Nanobody design against a DUF3846 domain-containing protein

The target was a DUF3846 domain-containing protein from Eubacteriales, or possibly one domain of it.

Target sequence: MEKTIKVLMVEPMKEPYPSEVENTLEGLQSAVGGYIETVYLEDCAVLVCNEEGKLLGLPGNRSLGNDIITGTFFVAGSNDDGDFVSLTEDKIRQYSDRFQKPEAFTQEQVEDASAIFSLNFYE

Starting nanobody (VHH): QLQLVESGGGLVQAGGSMRLSCAASRNIALFDMGWHRQAPGKQRELVAKINFGGTYYADSVKGRFTISRDNTKNTVYLQMNSLKVEDTAVYYCAARSLPTGKTYWGQGTQVTVSS

Predicted starting complex, target first:
Amino acid sequence: MEKTIKVLMVEPMKEPYPSEVENTLEGLQSAVGGYIETVYLEDCAVLVCNEEGKLLGLPGNRSLGNDIITGTFFVAGSNDDGDFVSLTEDKIRQYSDRFQKPEAFTQEQVEDASAIFSLNFYE
Amino acid sequence: QLQLVESGGGLVQAGGSMRLSCAASRNIALFDMGWHRQAPGKQRELVAKINFGGTYYADSVKGRFTISRDNTKNTVYLQMNSLKVEDTAVYYCAARSLPTGKTYWGQGTQVTVSS
Repeated sequence: MEKTIKVLMVEPMKEPYPSEVENTLEGLQSAVGGYIETVYLEDCAVLVCNEEGKLLGLPGNRSLGNDIITGTFFVAGSNDDGDFVSLTEDKIRQYSDRFQKPEAFTQEQVEDASAIFSLNFYE
Repeated sequence: QLQLVESGGGLVQAGGSMRLSCAASRNIALFDMGWHRQAPGKQRELVAKINFGGTYYADSVKGRFTISRDNTKNTVYLQMNSLKVEDTAVYYCAARSLPTGKTYWGQGTQVTVSS
């Protein structure tokens, strides 16, 4: 398991940038400023954001499907062993392009957006 | 790969207590953990889960059941108090990997509550 992982960091109203995060629960939580939630983007790529971002009133950052991700988030790699790993250089470029343009959202837009996370263990 | 093994089930009288354990084959610090149960003729239902922001309990068990985890022992517990006949079921430990979203299930342990 990597101790520090390379990620793509995405802050509200900023262009994304490569960064490193300590690969521990504490390090991941520190990067998003609270408890973590994950959104699975594709095989071997996962978005990590603040689980309580809408509750805490964090600013809207980027749209994702029908949802709006709030606050700072990052994209990391994942592997078949169920671990976070460094994002590959190809995926750094891919997600940099995808999240390149900062978006602006009203609080109403954020509150009206549908959540895309599920904690269903039976699936 | 993650393997989960439940233990602690058995026969208990109504009003009694029982503690279930779930031993994980690896570190579970980055896993959401939970307990589900399936009574005869019914669908499997979520009983309790514990993530990094807190705990959740089904309405039918609130105040009676407590989920906890010990990451140093890679173990999750379900303390069941004030047991009712309606709690009779096979209890399954479940884990969801935060990095991958994959869910892993134990084989289950039978809990039988007699009147």

The site on the target combined helical Leu25 and Leu28, strand residues including Ile36, Thr38, Tyr40 and Gly82 to Phe84, and loop residues such as Tyr35, Glu51, Asp81 and Phe121. Numbering is sequential along each chain and follows no antibody scheme. All structures and binding outcomes were predicted by modeling, and none was measured.

Candidate 1 was P99I + T103V, in CDR3. Pro99 had rested against target Gly82, Asp83 and Phe84, its backbone hydrogen-bonded to Ser78, and binder Thr103 had touched target Phe121. After these mutations, the binder was predicted to hold on far more loosely than the starting design. No reliable pose emerged. Branched isoleucine may have been too bulky at 99, though neither mutation was tested alone.

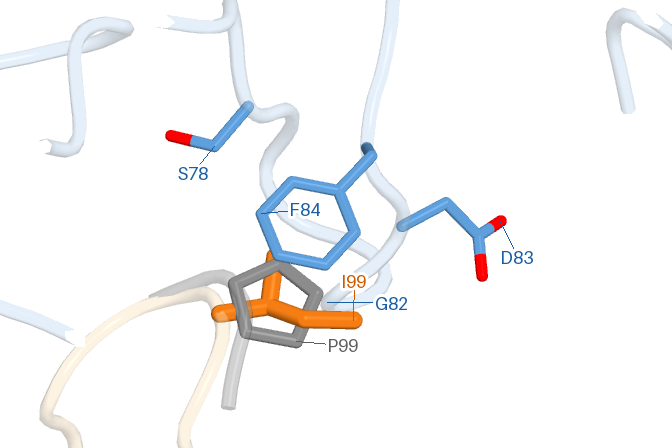
P99I, with the old side chain gray, the new one orange, and target Ser78, Gly82, Asp83 and Phe84 blue. Here and below, any dashes link polar atoms that lie close in one sampled model; some don't hold up in repeat predictions, and the text doesn't count them.

Candidate 2 was S97Y + L98R, in CDR3. Ser97 had hydrogen-bonded to target Tyr40 and Gly82, while Leu98 touched target Ile36 and bonded through its backbone to Thr38 and Tyr40. Computed binding was far weaker than that of the starting design. The binder could not be placed with confidence, perhaps because larger side chains disrupted this closely fitted stretch.

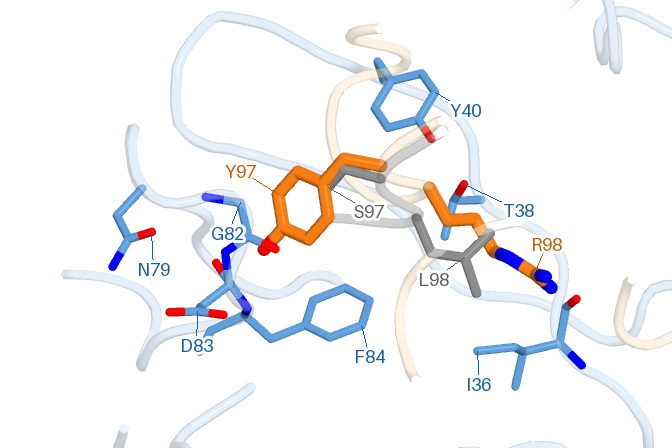
S97Y + L98R laid onto the earlier design's pose, near target Ile36, Thr38, Tyr40 and Gly82.

Candidate 3 was T100W + G101W, further along CDR3. Thr100 had leaned on target Gly82, and the Gly101 backbone had bonded to target Tyr40. The variant gave a large loss of predicted affinity. Its pose was uncertain, and the loop plausibly lacked room for two indole rings.

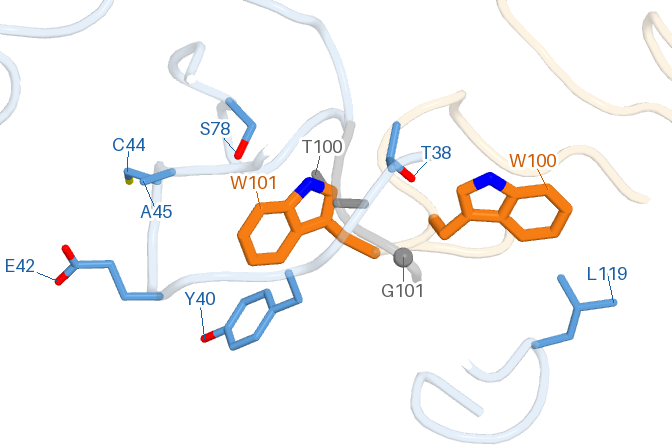
T100W + G101W near target Thr38, Tyr40, Ser78 and Leu119.

Candidate 4 was R26K + K49Y. In CDR1, Arg26 had formed a salt bridge with target Asp83 and bonded to the Asp81 backbone; in CDR2, Lys49 had touched target Phe121. Carrying both mutations, the binder was expected to attach about as firmly as the starting design, which was retained. Lys26 kept arginine's interactions, while Tyr49 made no lasting contact. Either positive side chain seemed to suit this acidic patch.

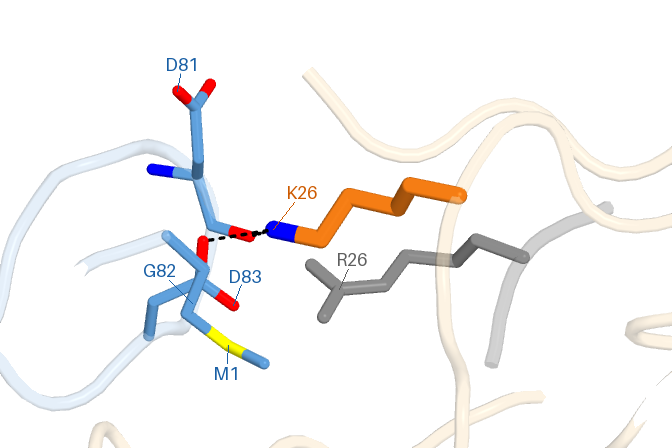
R26K beside target Asp81, Gly82 and Asp83.

Candidate 5 was F52Y + P99A. Phe52 in CDR2 had lain against target Leu25 and Tyr35, and Pro99 had contacted target Ser78 and Gly82 to Phe84. With these in place, the modeled binder appeared to outbind the starting design by a wide margin, and it became the best design so far. Tyr52 kept the ring contacts and added a hydrogen bond to the target's Ile36 backbone. Ala99 stayed against target Asp83 and Phe84, while binder Ser97 and Leu98 gained packing with target Gly82 and Phe84, respectively. The smaller alanine may have let CDR3 settle closer, but the credit could not be divided.

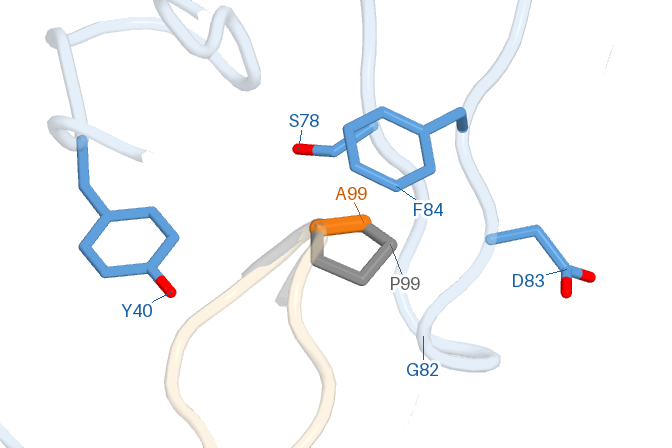
P99A beside target Ser78, Gly82, Asp83 and Phe84.

Candidate 6 added L30I + G53Q to candidate 5. Leu30 in CDR1 had touched target Leu25 and Phe84, and Gly53 in CDR2 had grazed target Tyr35. After the mutations, the binder was predicted to hold on about as tightly as before, and neither was kept. Gln53 lay against target Tyr35 and bonded to Glu51, but Ile30 lost target Leu25, and binder Arg96 lost its bond to target Tyr40. Gains and losses may have canceled.

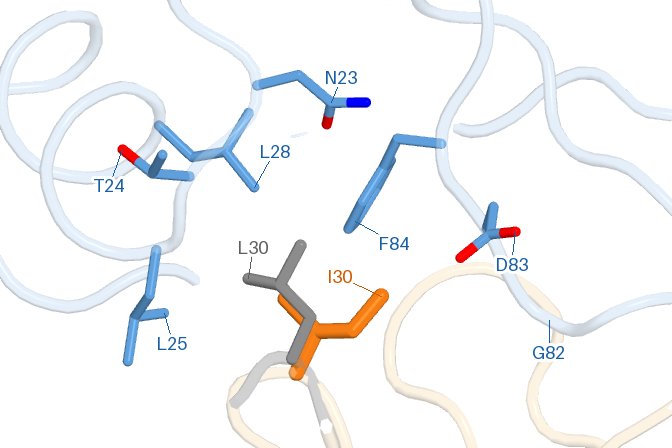
L30I near target Leu25, Leu28 and Phe84.

Candidate 7 was L30Q + D32W, in CDR1. Leu30 had sat against target Leu25 and Phe84, and Asp32 against target Phe121. Computed binding was weaker than that of the best design so far. Gln30 traded its packing for a hydrogen bond to target Asn23, and Trp32 found no stable partner. A polar amide was probably a poor substitute for leucine on this hydrophobic patch.

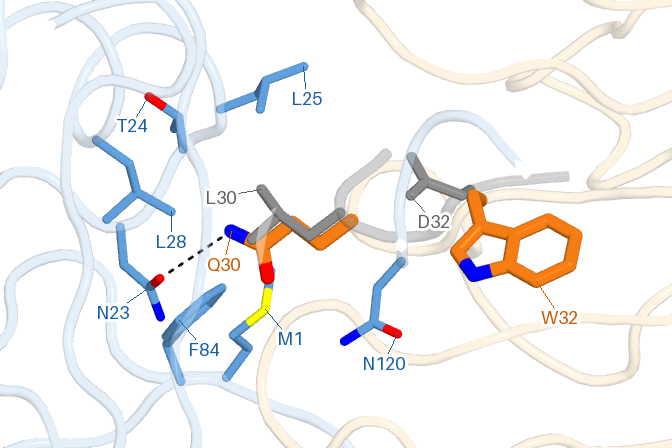
L30Q + D32W near target Asn23, Leu25, Phe84 and Asn120.

Candidate 8 was Y52W + G101S. Tyr52 had contacted target Leu25, Tyr35 and the Ile36 backbone, and Gly101 had bonded to target Tyr40. The result was a loss of predicted affinity. Trp52 kept the packing but bonded through its backbone to target Tyr35 instead of reaching Ile36. Ser101 only brushed target Tyr40, to which binder Arg96 and Leu98 also lost their bonds. Even a small side chain at 101 may have displaced CDR3.

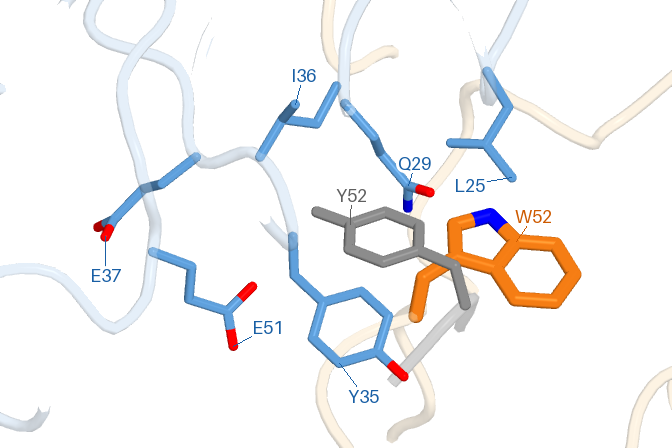
Y52W near target Leu25, Tyr35 and Ile36.

Candidate 9 was F31V + Y52K. Phe31 in CDR1 had skimmed target Asp81 and Gly82, while Tyr52 engaged target Leu25, Tyr35 and Ile36. Carrying this pair, the binder was expected to attach far less firmly. Val31 made no lasting contact, Lys52 formed a salt bridge with target Glu51, and binder Leu98 lost its bond to target Thr38. The charge pair apparently could not replace hydrophobic packing.

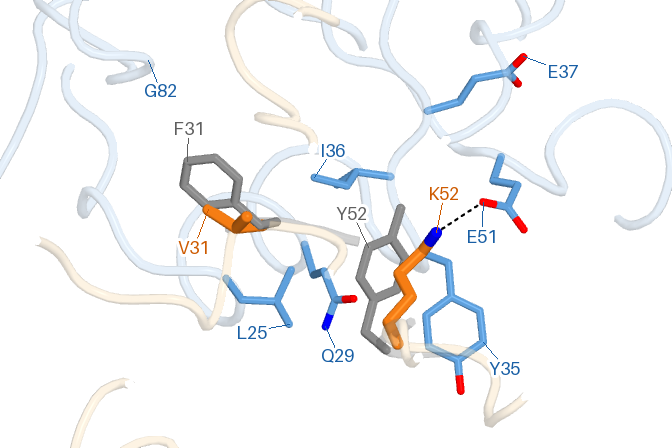
F31V + Y52K near target Leu25, Tyr35, Glu51 and Gly82.

Candidate 10 was R96G + S97R, in CDR3. Arg96 had bonded to target Tyr40, Ser118 and Leu119 and lain along Leu119 and Phe121; binder Ser97 had bonded to target Tyr40 and Gly82. With both in place, the modeled binder appeared to fall far short of the best design so far. No dependable pose was found. Removing arginine's reach at 96 and crowding position 97 were both plausible causes.

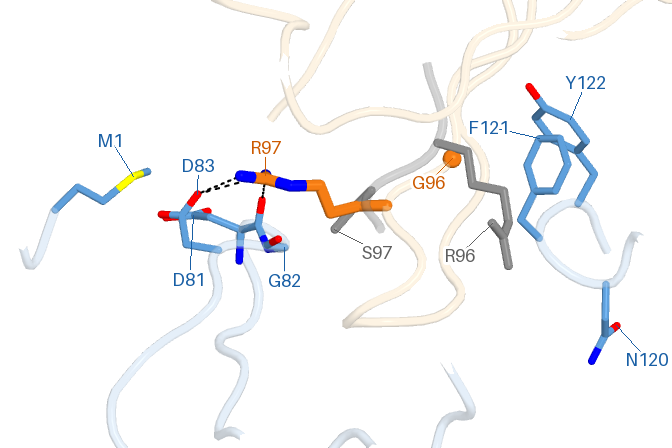
R96G + S97R near target Asp81, Gly82, Asp83 and Phe121.

Candidate 11 was A29E + G53K. Ala29 in CDR1 had only brushed target Leu25, as Gly53 had target Tyr35. After these mutations, the binder was predicted to hold on more tightly than candidate 5, and both were carried forward. Glu29 lay against target Leu25 and bonded to its backbone. Lys53 packed with target Tyr35 and Phe121 and formed a salt bridge with Glu51. Binder Phe31, Asn51 and Tyr104 gained contacts with target Gly82, Phe121 and Asp80, respectively. Both longer side chains probably helped by offering a hydrocarbon stem for packing and a charged tip for polar partners.

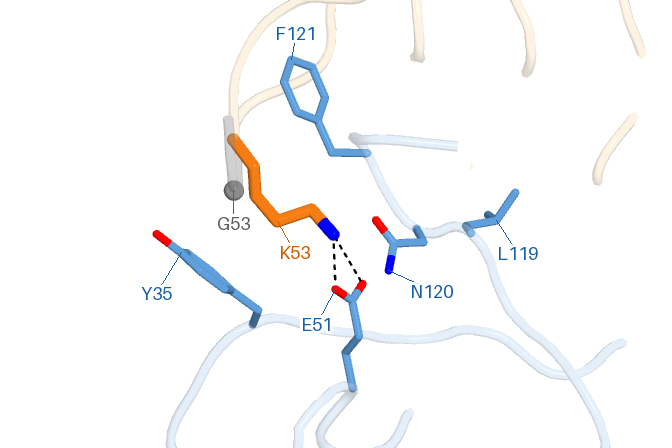
G53K near target Tyr35, Glu51 and Phe121.

Candidate 12 added F31T + N51Y to candidate 11. Phe31 had rested on target Gly82, and Asn51 in CDR2 on target Phe121. Computed binding was weaker than that of the best design so far. Neither new residue held a contact, binder Tyr52 lost its packing with target Ile36, and binder Leu98 its bond to target Thr38. Threonine may have been too short, or tyrosine too large to fit.

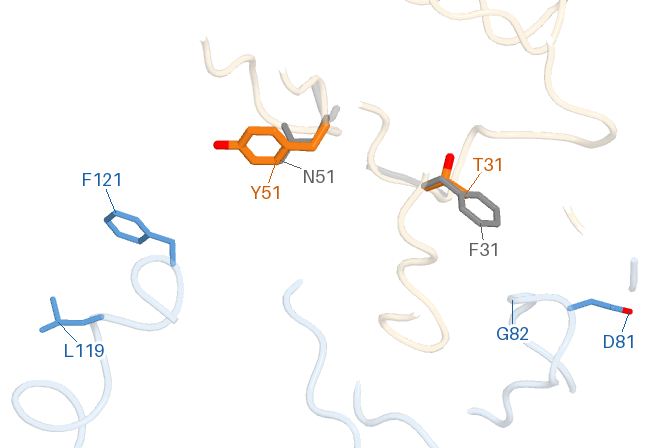
F31T + N51Y near target Asp81, Gly82, Leu119 and Phe121.

Candidate 13 was R26K + Y52I. Arg26 had engaged target Asp81 and Asp83, and Tyr52 had engaged target Leu25, Tyr35 and Ile36. Predicted affinity came out roughly at parity, and candidate 11 was retained. Lys26 again preserved its contacts. Ile52 touched only target Leu25, while binder Lys53 gained a salt bridge with target Glu52, perhaps in compensation. Tyrosine's hydrogen bond thus seemed dispensable in this background.

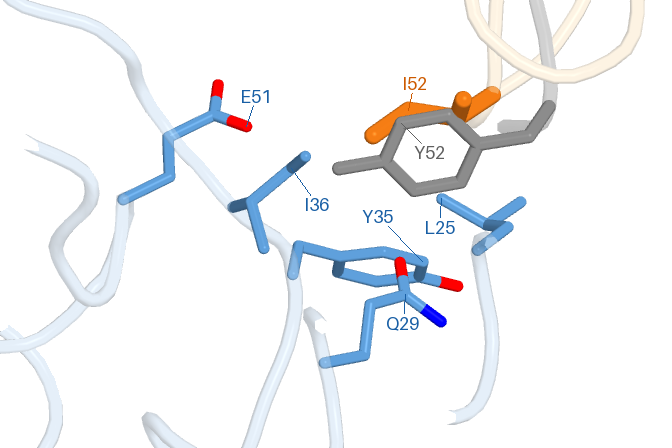
Y52I near target Leu25, Tyr35 and Ile36.

Candidate 14 was K53G + A99P, restoring two starting residues. Lys53 had contacted target Tyr35, Glu51 and Phe121, and Ala99 had touched target Asp83 and Phe84. Carrying the reversions, the binder was expected to attach far less firmly. Pro99 recovered its original contacts, including the bond to target Ser78, but Gly53 only skimmed the surface, and binder Glu29, Phe31 and Asn51 lost interactions. This supported the value of Lys53 and Ala99 together without separating them.

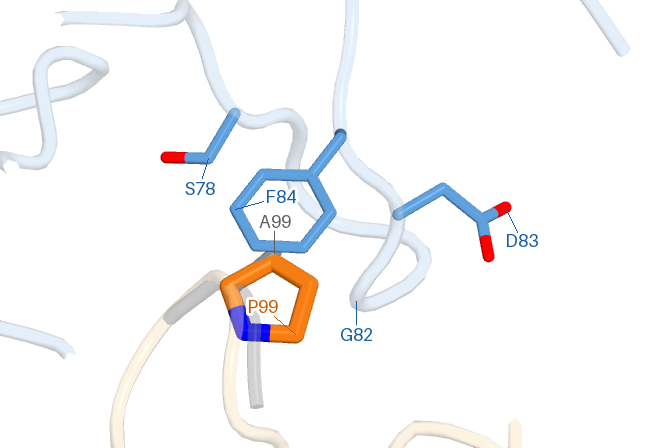
A99P beside target Ser78, Gly82, Asp83 and Phe84.

Candidate 15 was F31W + L98H. Phe31 had touched target Gly82, while Leu98 lay against target Phe84 with backbone bonds to Thr38 and Tyr40. With these in place, the modeled binder appeared to underperform the best design so far. Both new residues kept those contacts, which left the decline largely unexplained. Elsewhere, binder Glu29 lost its bond to target Leu25, and binder Tyr52 its packing with target Ile36.

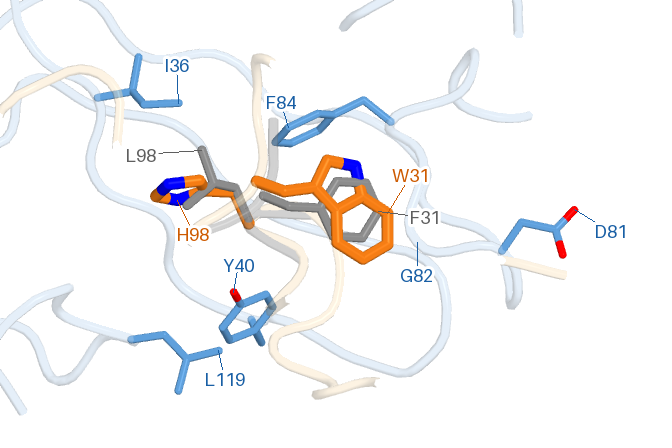
F31W + L98H near target Ile36, Tyr40, Gly82 and Phe84.

Candidate 16 was E29P + A99G. Glu29 had touched and hydrogen-bonded to target Leu25, and Ala99 had rested on target Asp83 and Phe84. After the mutations, the binder was predicted to hold on far more loosely. Pro29 made no lasting contact, Gly99 offered only a backbone bond to target Ser78, and binder Leu98 lost its bond to target Thr38. Lost packing at both positions, perhaps with a more flexible CDR3, was the likely cause.

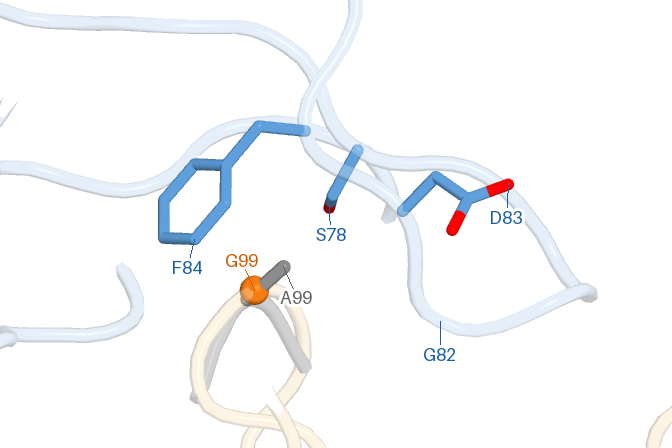
A99G beside target Ser78, Gly82, Asp83 and Phe84.

Candidate 17 was D32E + L98P. Asp32 had no stable contact in this background, and Leu98 had engaged target Thr38, Tyr40 and Phe84. Computed binding was weaker than that of the best design so far. Pro98 kept those contacts and Glu32 gained packing and a hydrogen bond with target Tyr122, so the local picture did not explain the result. The cost may have been indirect, since binder Glu29 lost its bond to target Leu25 and binder Asn51 its packing with target Phe121.

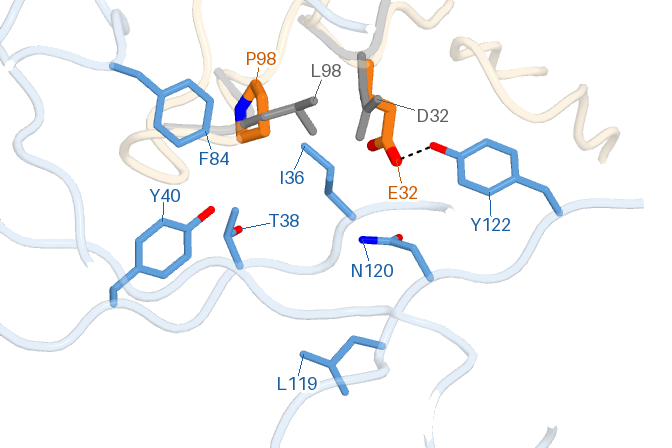
D32E + L98P near target Thr38, Tyr40, Phe84 and Tyr122.

The best design overall was candidate 11, which carried A29E + F52Y + G53K + P99A. Its interface was modeled with confidence, and its predicted binding was far stronger than that of the starting design.

Final sequence: QLQLVESGGGLVQAGGSMRLSCAASRNIELFDMGWHRQAPGKQRELVAKINYKGTYYADSVKGRFTISRDNTKNTVYLQMNSLKVEDTAVYYCAARSLATGKTYWGQGTQVTVSS

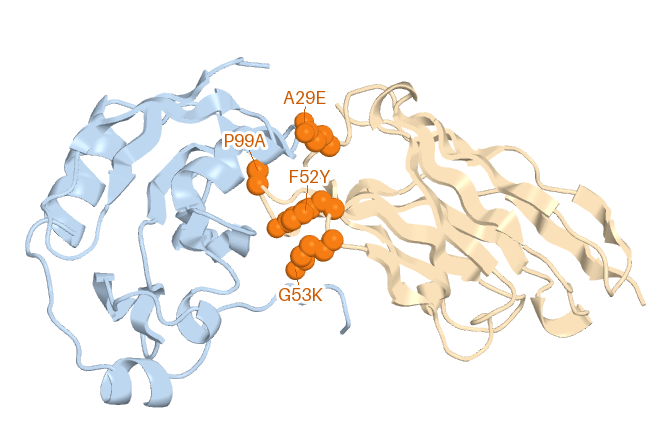
The final complex, with the target pale blue, the binder pale orange and the side chains that differ from the start as orange spheres.

The predictions favored a binder whose CDR3 fitted closely against target Thr38, Tyr40 and Gly82 to Phe84. That meant a long Arg96, a small Ser97, a hydrophobic Leu98, alanine at 99 and glycine at 101. In CDR2, they favored tyrosine at 52 against target Leu25, with isoleucine tolerated, and lysine at 53 to pack with target Tyr35 and Phe121 and pair with Glu51. In CDR1, they favored a positive residue at 26 for target Asp83, glutamate at 29 for the target's Leu25 backbone, an aliphatic residue at 30 for target Phe84, and phenylalanine at 31.

Because mutations came in pairs, these preferences remained inferences. The changes to avoid were added bulk across binder positions 97 to 101, proline or glycine at 99, and polar residues at 30 or 52, where a new hydrogen bond or salt bridge did not appear to repay lost hydrophobic packing.